Q: A tyrosine sits on a helix at a site otherwise built mostly of strands and loops, on the DUF2187 domain-containing protein from Pediococcus stilesii.

The target's sequence is MMATLNINCIVKCKKSKDLKKPFVGKVIEVTDEYVVVNILNNDPSERYIAYGIDYTTQVDNCDVNQVNIRHIGKR

The starting nanobody is QVQLQESGGGLVQPGGSLRLSCAASGSVSSIFTMGWYRQPPGKQREWVATITRRGRAFYADSVKGRFAISRDNAKNTVYLQMNDLKPEDTAVYYCNAWTFDDQSWGQGTQVTVSS

A model of the two together, with the target as the first chain:
């Protein structure tokens, strides 16, 4: 159970409503049960799916792990 | 900068309908999603709906099947069609827009559902 998911967090997702393989996303909306994420990096086999959904998908909170932000750095 | 202007709020009876509009101006090419939040009296602001550039929509569970978000790309405007309104839908509704790094917010429009 994820106790704290915040907007702008970078997260590793096991799957989503649209993608069945793991991916990395940025949280853009948060609810008690799921988040909406902007997909940043996804399995190459699902690249056409990701493009077709505007790189935006819903992920249940149980499928989300927050990643170490050290690797994100400043843009 | 992105500026957002909401309209369409008002007083409506339970079971009624309203359509909210939000027009975006300024740096609109930087927007990748637009959406709606609401703040009920005495409560924290909560997410309602989001729509992507190509029209893919996401909804909070409490409004699914009753609310529909849509967009007019030519006018950079999003709409929230609210049907079957209930007293718990009473809130100030805020439009928002996501750019890559940040959010922009409108000033809000009051929706009151009185029974």
């Amino acid at each position: 159970m994820m106790a704290t998911l915040n907007i702008n967090c970078i997260v590793k997702c096991k799957k989503s409503k649209d993608l069945k393989k793991p991916f990395v996303g940025k949280v853009i909306e948060v609810t008690d049960e799921y988040v909406v994420v902007n997909i940043l990096n996804n399995d190459p086999s699902e690249r056409y799916i990701a493009y077709g959904i505007d790189y935006t998908t819903q992920v249940d909170n149980c499928d989300v792990n927050q990643v170490n932000i050290r690797h994100i750095g400043k843009r | 900068q992105v500026q957002l202007q909401e309209s369409g709020g008002g007083l409506v009876q339970p079971g009624g309908s309203l359509r909210l509009s939000c027009a975006a101006s300024g740096s609109v090419s930087s927007i990748f999603t637009m959406g709606w939040y609401r703040q009920p009296p005495g409560k924290q602001r909560e997410w309602v709906a989001t729509i992507t550039r190509r029209g893919r929509a996401f909804y909070a569970d409490s409004v699914k099947g009753r609310f529909a978000i849509s967009r007019d790309n030519a006018k950079n405007t999003v709409y929230l069609q609210m049907n079957d309104l209930k007293p718990e839908d009473t809130a100030v509704y805020y439009c928002n827009a996501w750019t890559f790094d940040d959010q922009s917010w409108g000033q809000g429009t009051q929706v009151t559902v009185s029974s």

How are its variants judged?

A: All structures are computed, and each mutation's effect is inferred from the modelled interface, not measured. Each variant is made from and compared with the incumbent, the best design so far. Numbering runs sequentially along each chain, not by an antibody scheme.

Q: What does Phe32Arg do to complex formation?

A: Complex formation is predicted to be disfavoured. Neither version of this CDR1 position gives a reliable pose, so contacts cannot explain why. The starting design stays.

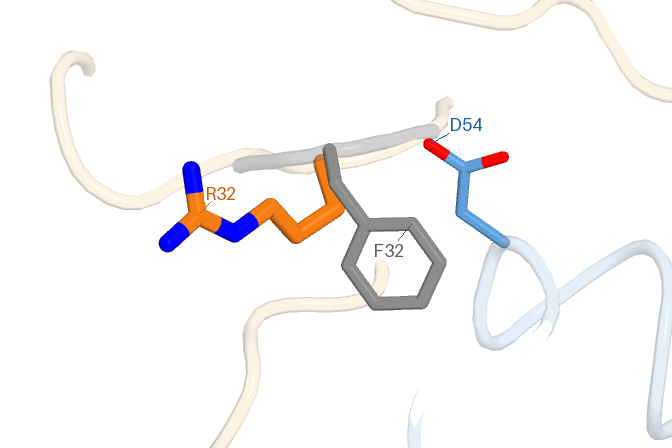
Phe32Arg near target Asp54, with the two binders overlaid, the old side chain gray, the new one orange and the target blue. Here and below, any dashes link polar atoms that lie close in one sampled model; only those that persist from model to model count as bonds in the text.

Q: Is binding diminished in Arg56Lys + Asp101Tyr?

A: No, it is predicted to be enhanced, and this becomes the incumbent. A defined pose appears: Lys56 in CDR2 forms a salt bridge with target Asp18, and Tyr101 in CDR3 makes a backbone hydrogen bond to target Asn8. Removing a negative charge may suit this acid-rich site, but neither mutation can be credited alone.

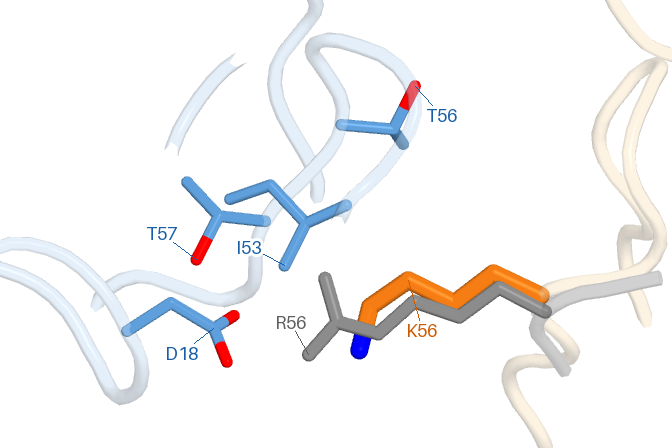
Arg56Lys with target Asp18, Ile53, Thr56 and Thr57.

Q: How is binding affected by Phe32Arg + Arg54Ser?

A: Very negatively, in the prediction. The incumbent's Phe32 rests against target Ile28 and Asn38. Its Arg54, in CDR2, hydrogen-bonds to the backbone of the target's helical Tyr51 and pairs with the charge of target Asp54. The variant has no dependable pose, and either mutation could be responsible.

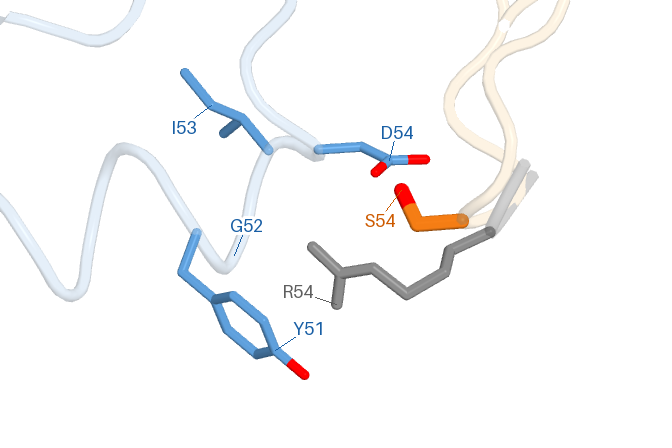
Arg54Ser overlaid on the earlier pose, with target Tyr51 through Asp54.

Q: Should I expect Gln103Arg to boost binding?

A: Yes, a large boost is predicted, and the mutation is carried forward. Gln103 in CDR3 has no lasting contact, whereas Arg103 forms a salt bridge with Glu29 on a target strand. The longer, positive side chain probably supplies both the reach and the charge that glutamine lacks.

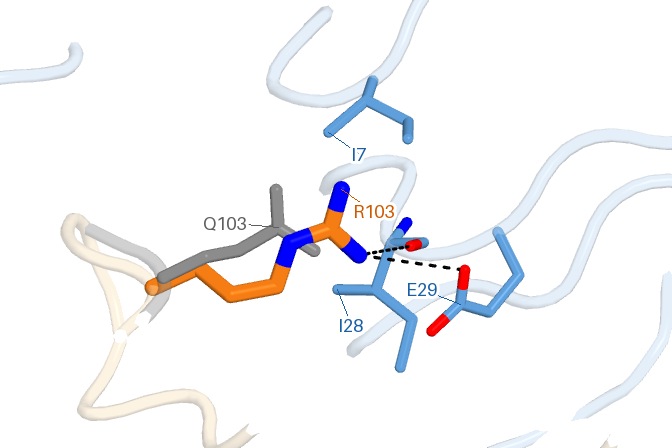
Gln103Arg with target Ile7, Ile28 and Glu29.

Q: What is the forecast for Arg54Gln + Tyr101Ile?

A: Complex formation is predicted to be strongly disfavoured. Arg54 lies against target Tyr51 and Asp54 and hydrogen-bonds to both, while Tyr101 only grazes target Asn8, Lys26, Gly73 and Lys74. The variant cannot be placed reliably. Losing a positive charge beside an aspartate is a plausible cause, though the isoleucine may contribute.

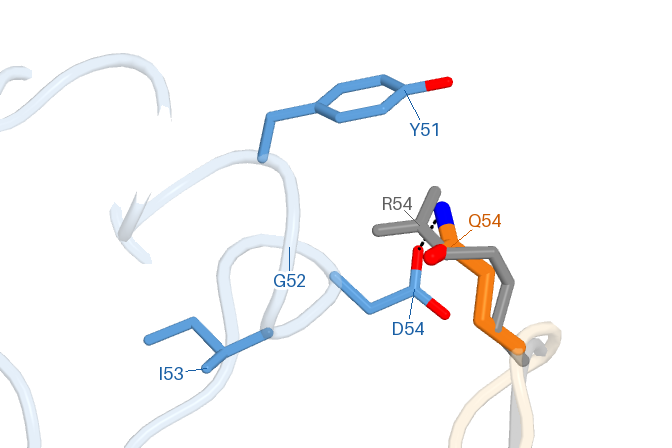
Arg54Gln with target Tyr51 through Asp54.

Q: Does Thr52Tyr + Tyr101Leu diminish binding?

A: Yes, predicted binding is greatly diminished. Thr52 in CDR2 hydrogen-bonds to target Asp54 and nestles against target Thr56. A tyrosine ring may be too large there, but the variant gives no clear pose to check, and Tyr101 changes too.

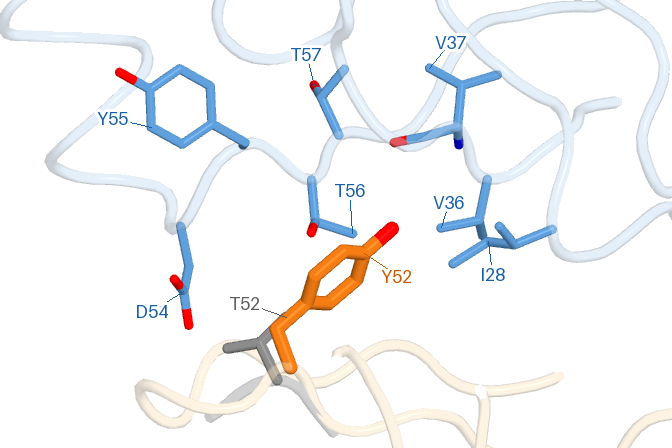
Thr52Tyr overlaid on the earlier pose, with target residues including Val36, Asp54 and Thr56.

Q: How does Tyr59His + Asn96Phe affect binding?

A: Negatively, by a wide predicted margin. Tyr59 in CDR2 makes a backbone hydrogen bond to target Tyr34, and Asn96 in CDR3 just brushes target Glu29. Histidine could in principle keep a backbone bond, so a bulky nonpolar ring beside the glutamate is one suspect. With the variant's pose uncertain, that remains a guess.

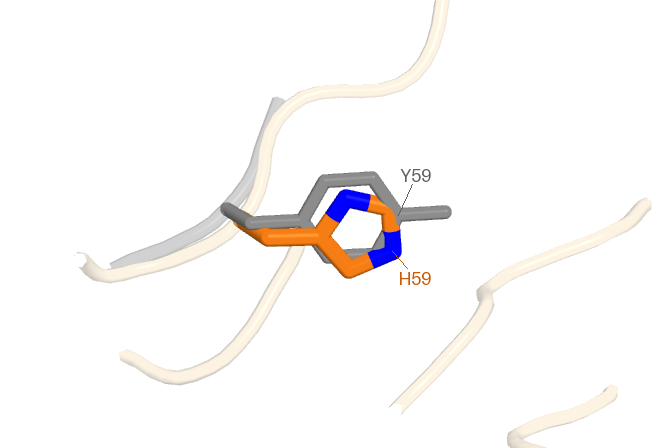
Tyr59His overlaid on the earlier pose, with no target residue close enough to draw.

Q: Is a boost likely from Phe58Leu + Asn96Leu?

A: No, expect a steep decline. Phe58 in CDR2 covers target Val36, Thr56, Thr57 and Gln58, while leucine reaches only the threonines, suggesting that this strand surface suits a broad ring. Leu96, like the asparagine, hardly meets target Glu29. Elsewhere, the backbone bond to target Tyr34 passes from binder Tyr59 to Asp61, and binder Lys64 approaches the like charge of target Lys17.

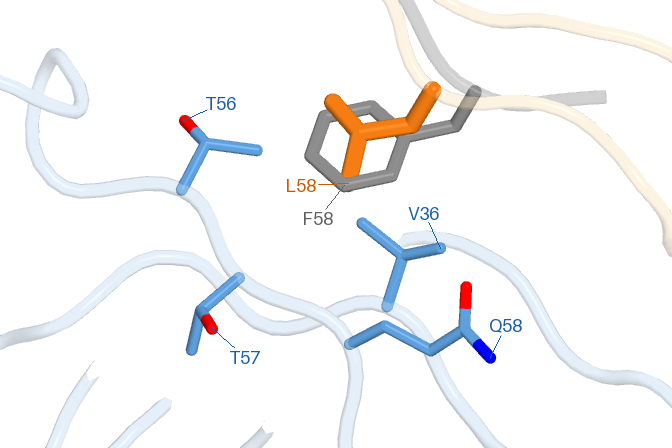
Phe58Leu with target Val36, Thr56, Thr57 and Gln58.

Q: What happens to complex formation with Arg54Thr + Tyr101Leu?

A: It is predicted to be heavily disfavoured. Thr54 still touches and hydrogen-bonds to target Asp54, but the contacts with target Tyr51 are gone. Leu101 merely skims target Lys26. Arginine's reach to the helix may therefore matter, although the mutations are not separated.

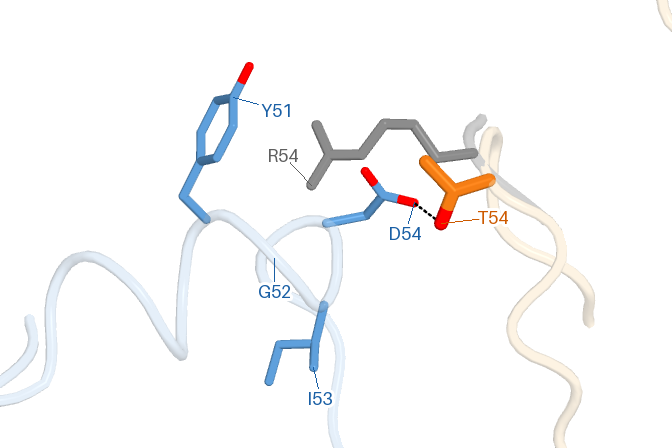
Arg54Thr with target Tyr51 through Asp54.

Q: Is binding diminished in Phe32Leu + Lys56Glu?

A: Yes, sharply, according to the prediction. The incumbent's Lys56 pairs with target Asp18 and leans on target Ile53, so glutamate would presumably set one acid against another. Leucine also replaces the ring beside target Ile28 and Asn38, and no trustworthy pose remains.

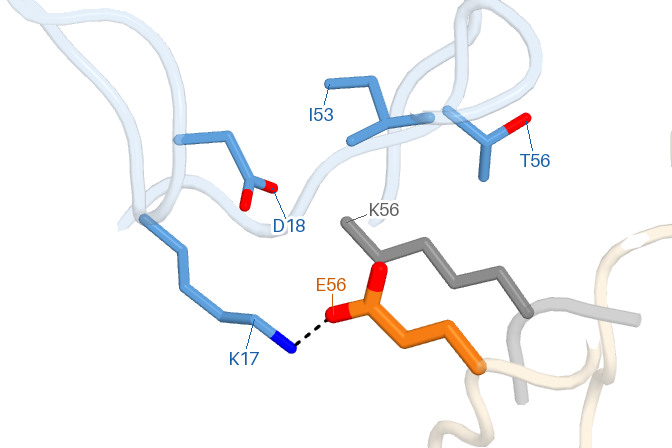
Lys56Glu with target Lys17, Asp18, Ile53 and Thr56.

Q: How does binding respond to Thr33Val + Arg54Ser?

A: Very negatively, as modelled. Thr33 in CDR1 has only a glancing contact with target Ile28, and valine is similar in size. Serine's short reach toward target Tyr51 seems the likelier problem, but the variant has no settled pose to confirm it.

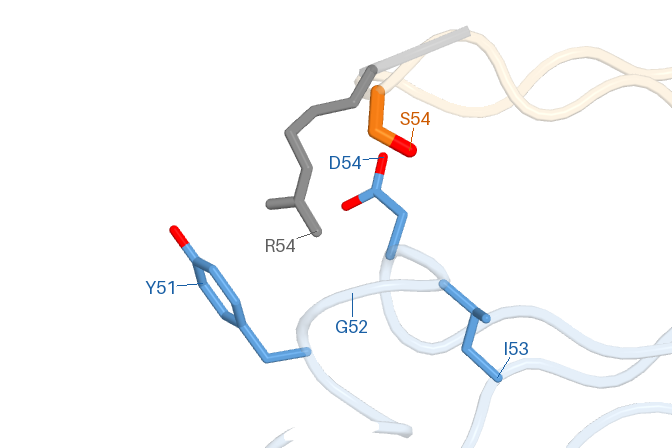
Arg54Ser superimposed on the earlier pose, beside target Tyr51 through Asp54.

Q: Should I expect a boost from Phe32Arg alone on this incumbent?

A: No, expect a large decline. The ring against target Ile28 and Asn38 is replaced, and the pose becomes uncertain. Here the mutation is isolated. A long, positive side chain may fit poorly beside the target's nonpolar Ile28 and positive Lys26.

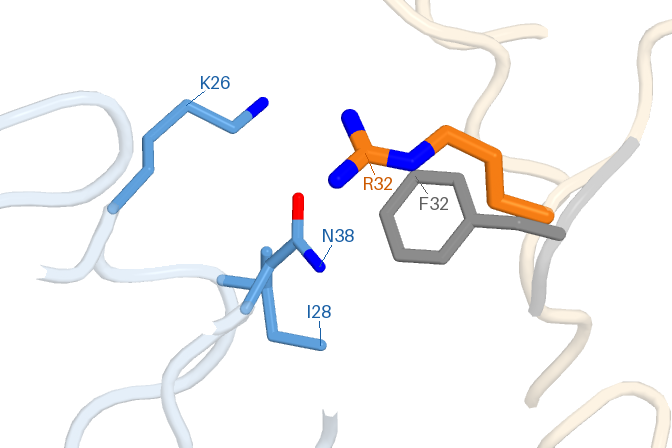
Phe32Arg overlaid on the earlier pose, with target Lys26, Ile28 and Asn38.

Q: What is the prediction for Arg54Ser + Tyr101Gly?

A: Complex formation is expected to be strongly disfavoured. No reliable pose emerges. Serine probably cannot span target Tyr51 and Asp54 as arginine does, and glycine may also loosen CDR3.

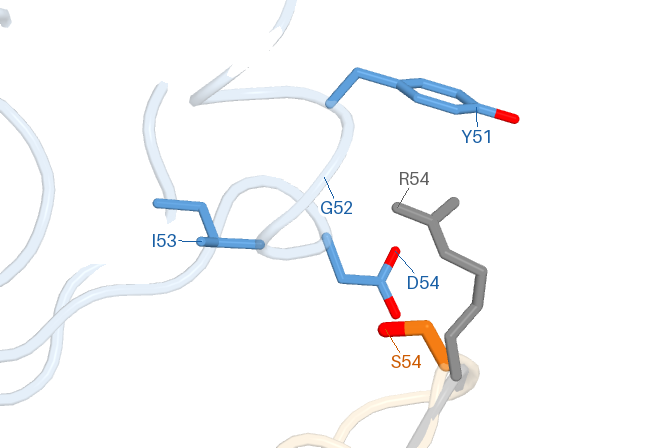
Arg54Ser placed on the earlier pose, alongside target Tyr51 through Asp54.

Q: Does Phe32Gln + Lys56Arg diminish binding?

A: No, predicted binding is enhanced, making this the incumbent. The restored Arg56 keeps lysine's contacts with target Asp18 and Ile53 and adds a hydrogen bond to the backbone of target Thr56, as its branched, donor-rich tip allows. Gln32 makes no steady contact, so the ring is dispensable here, and the trouble with Arg32 probably lies in the arginine itself.

Binder Thr50 also comes to rest on target Glu29, and binder Trp98 trades packing against target Ile7 and Asn8 for a hydrogen bond to that asparagine and packing against target Lys26. The gain belongs to the pair of mutations.

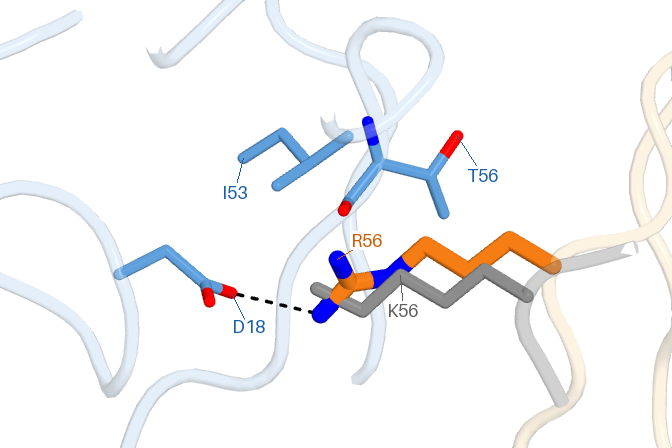
Lys56Arg with target Asp18, Ile53 and Thr56.

Q: How is binding affected by Arg56Ser + Tyr59Ala?

A: The computed effect is strongly negative. Serine cannot reproduce the salt bridge to target Asp18, and alanine might unsettle the backbone that bonds to target Tyr34. The variant's placement is too uncertain to tell these apart.

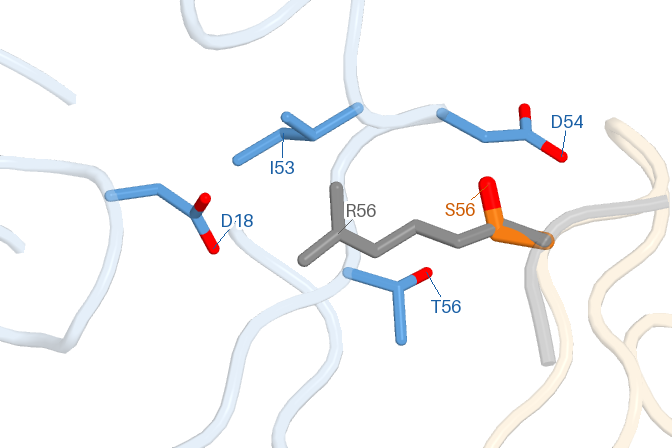
Arg56Ser overlaid on the earlier pose, with target Asp18, Ile53, Asp54 and Thr56.

Q: Should Thr33Lys + Arg103Ile boost binding?

A: No, expect a severe decline. The incumbent's Arg103 lies against target Ile7, hydrogen-bonds to the backbone of target Ile28 and pairs with target Glu29. Isoleucine's side chain can make neither polar interaction, and Lys33 may crowd target Ile28. No convincing pose results.

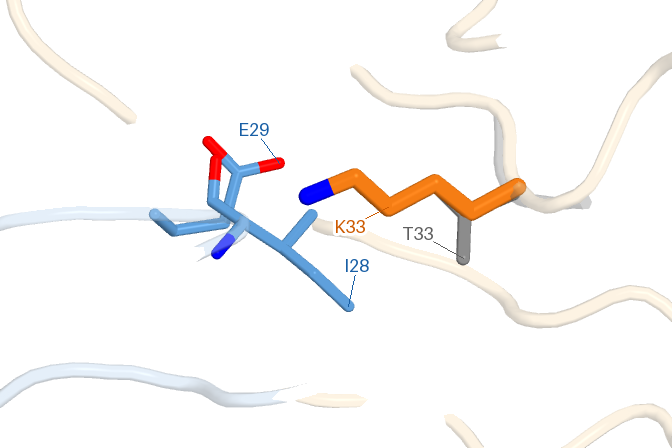
Thr33Lys overlaid on the earlier pose, with target Ile28 and Glu29.

Q: Which design comes out best overall?

A: The one carrying Phe32Gln + Asp101Tyr + Gln103Arg, with position 56 back at its original arginine. It has a confidently modelled interface and is predicted to bind far better than the start.

Its sequence is QVQLQESGGGLVQPGGSLRLSCAASGSVSSIQTMGWYRQPPGKQREWVATITRRGRAFYADSVKGRFAISRDNAKNTVYLQMNDLKPEDTAVYYCNAWTFYDRSWGQGTQVTVSS

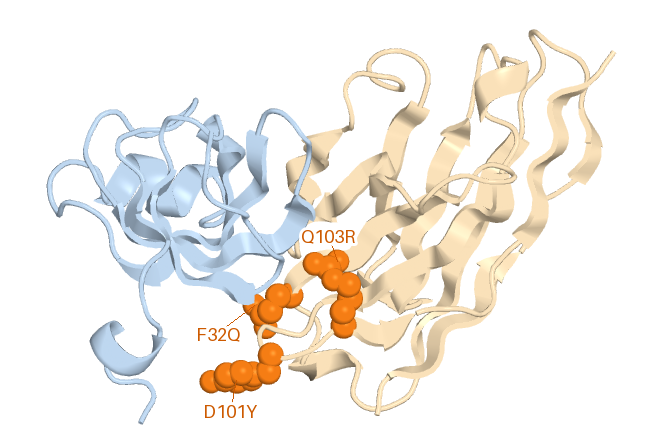
The whole final complex, with the target pale blue, the binder pale orange and side chains that differ from the start as orange spheres.

Q: What does this target want from a binder?

A: The predictions favour long, positive side chains facing its acids: binder Arg54 at target Asp54, Arg56 at target Asp18 and Arg103 at target Glu29, each also hydrogen-bonding to the target's backbone. Only Arg103 has its benefit isolated.

They also favour aromatic cover for the strands, with binder Trp47 and Phe58 around target Val36, and binder Trp98 and Phe100 around target Lys26. Binder Tyr37 and Thr50 hydrogen-bond to target Glu29, and the small binder Thr52 to target Asp54. Most of these roles rest on modelled contacts alone.

The clearest thing to avoid is arginine at binder position 32, where neutral glutamine is accepted. Less certainly, since the mutations come in pairs, the predictions argue against shortening Arg54, removing the positive charge at 56 or 103, shrinking Phe58, replacing Tyr101 with an aliphatic residue or glycine, and adding bulk at 52 or 96.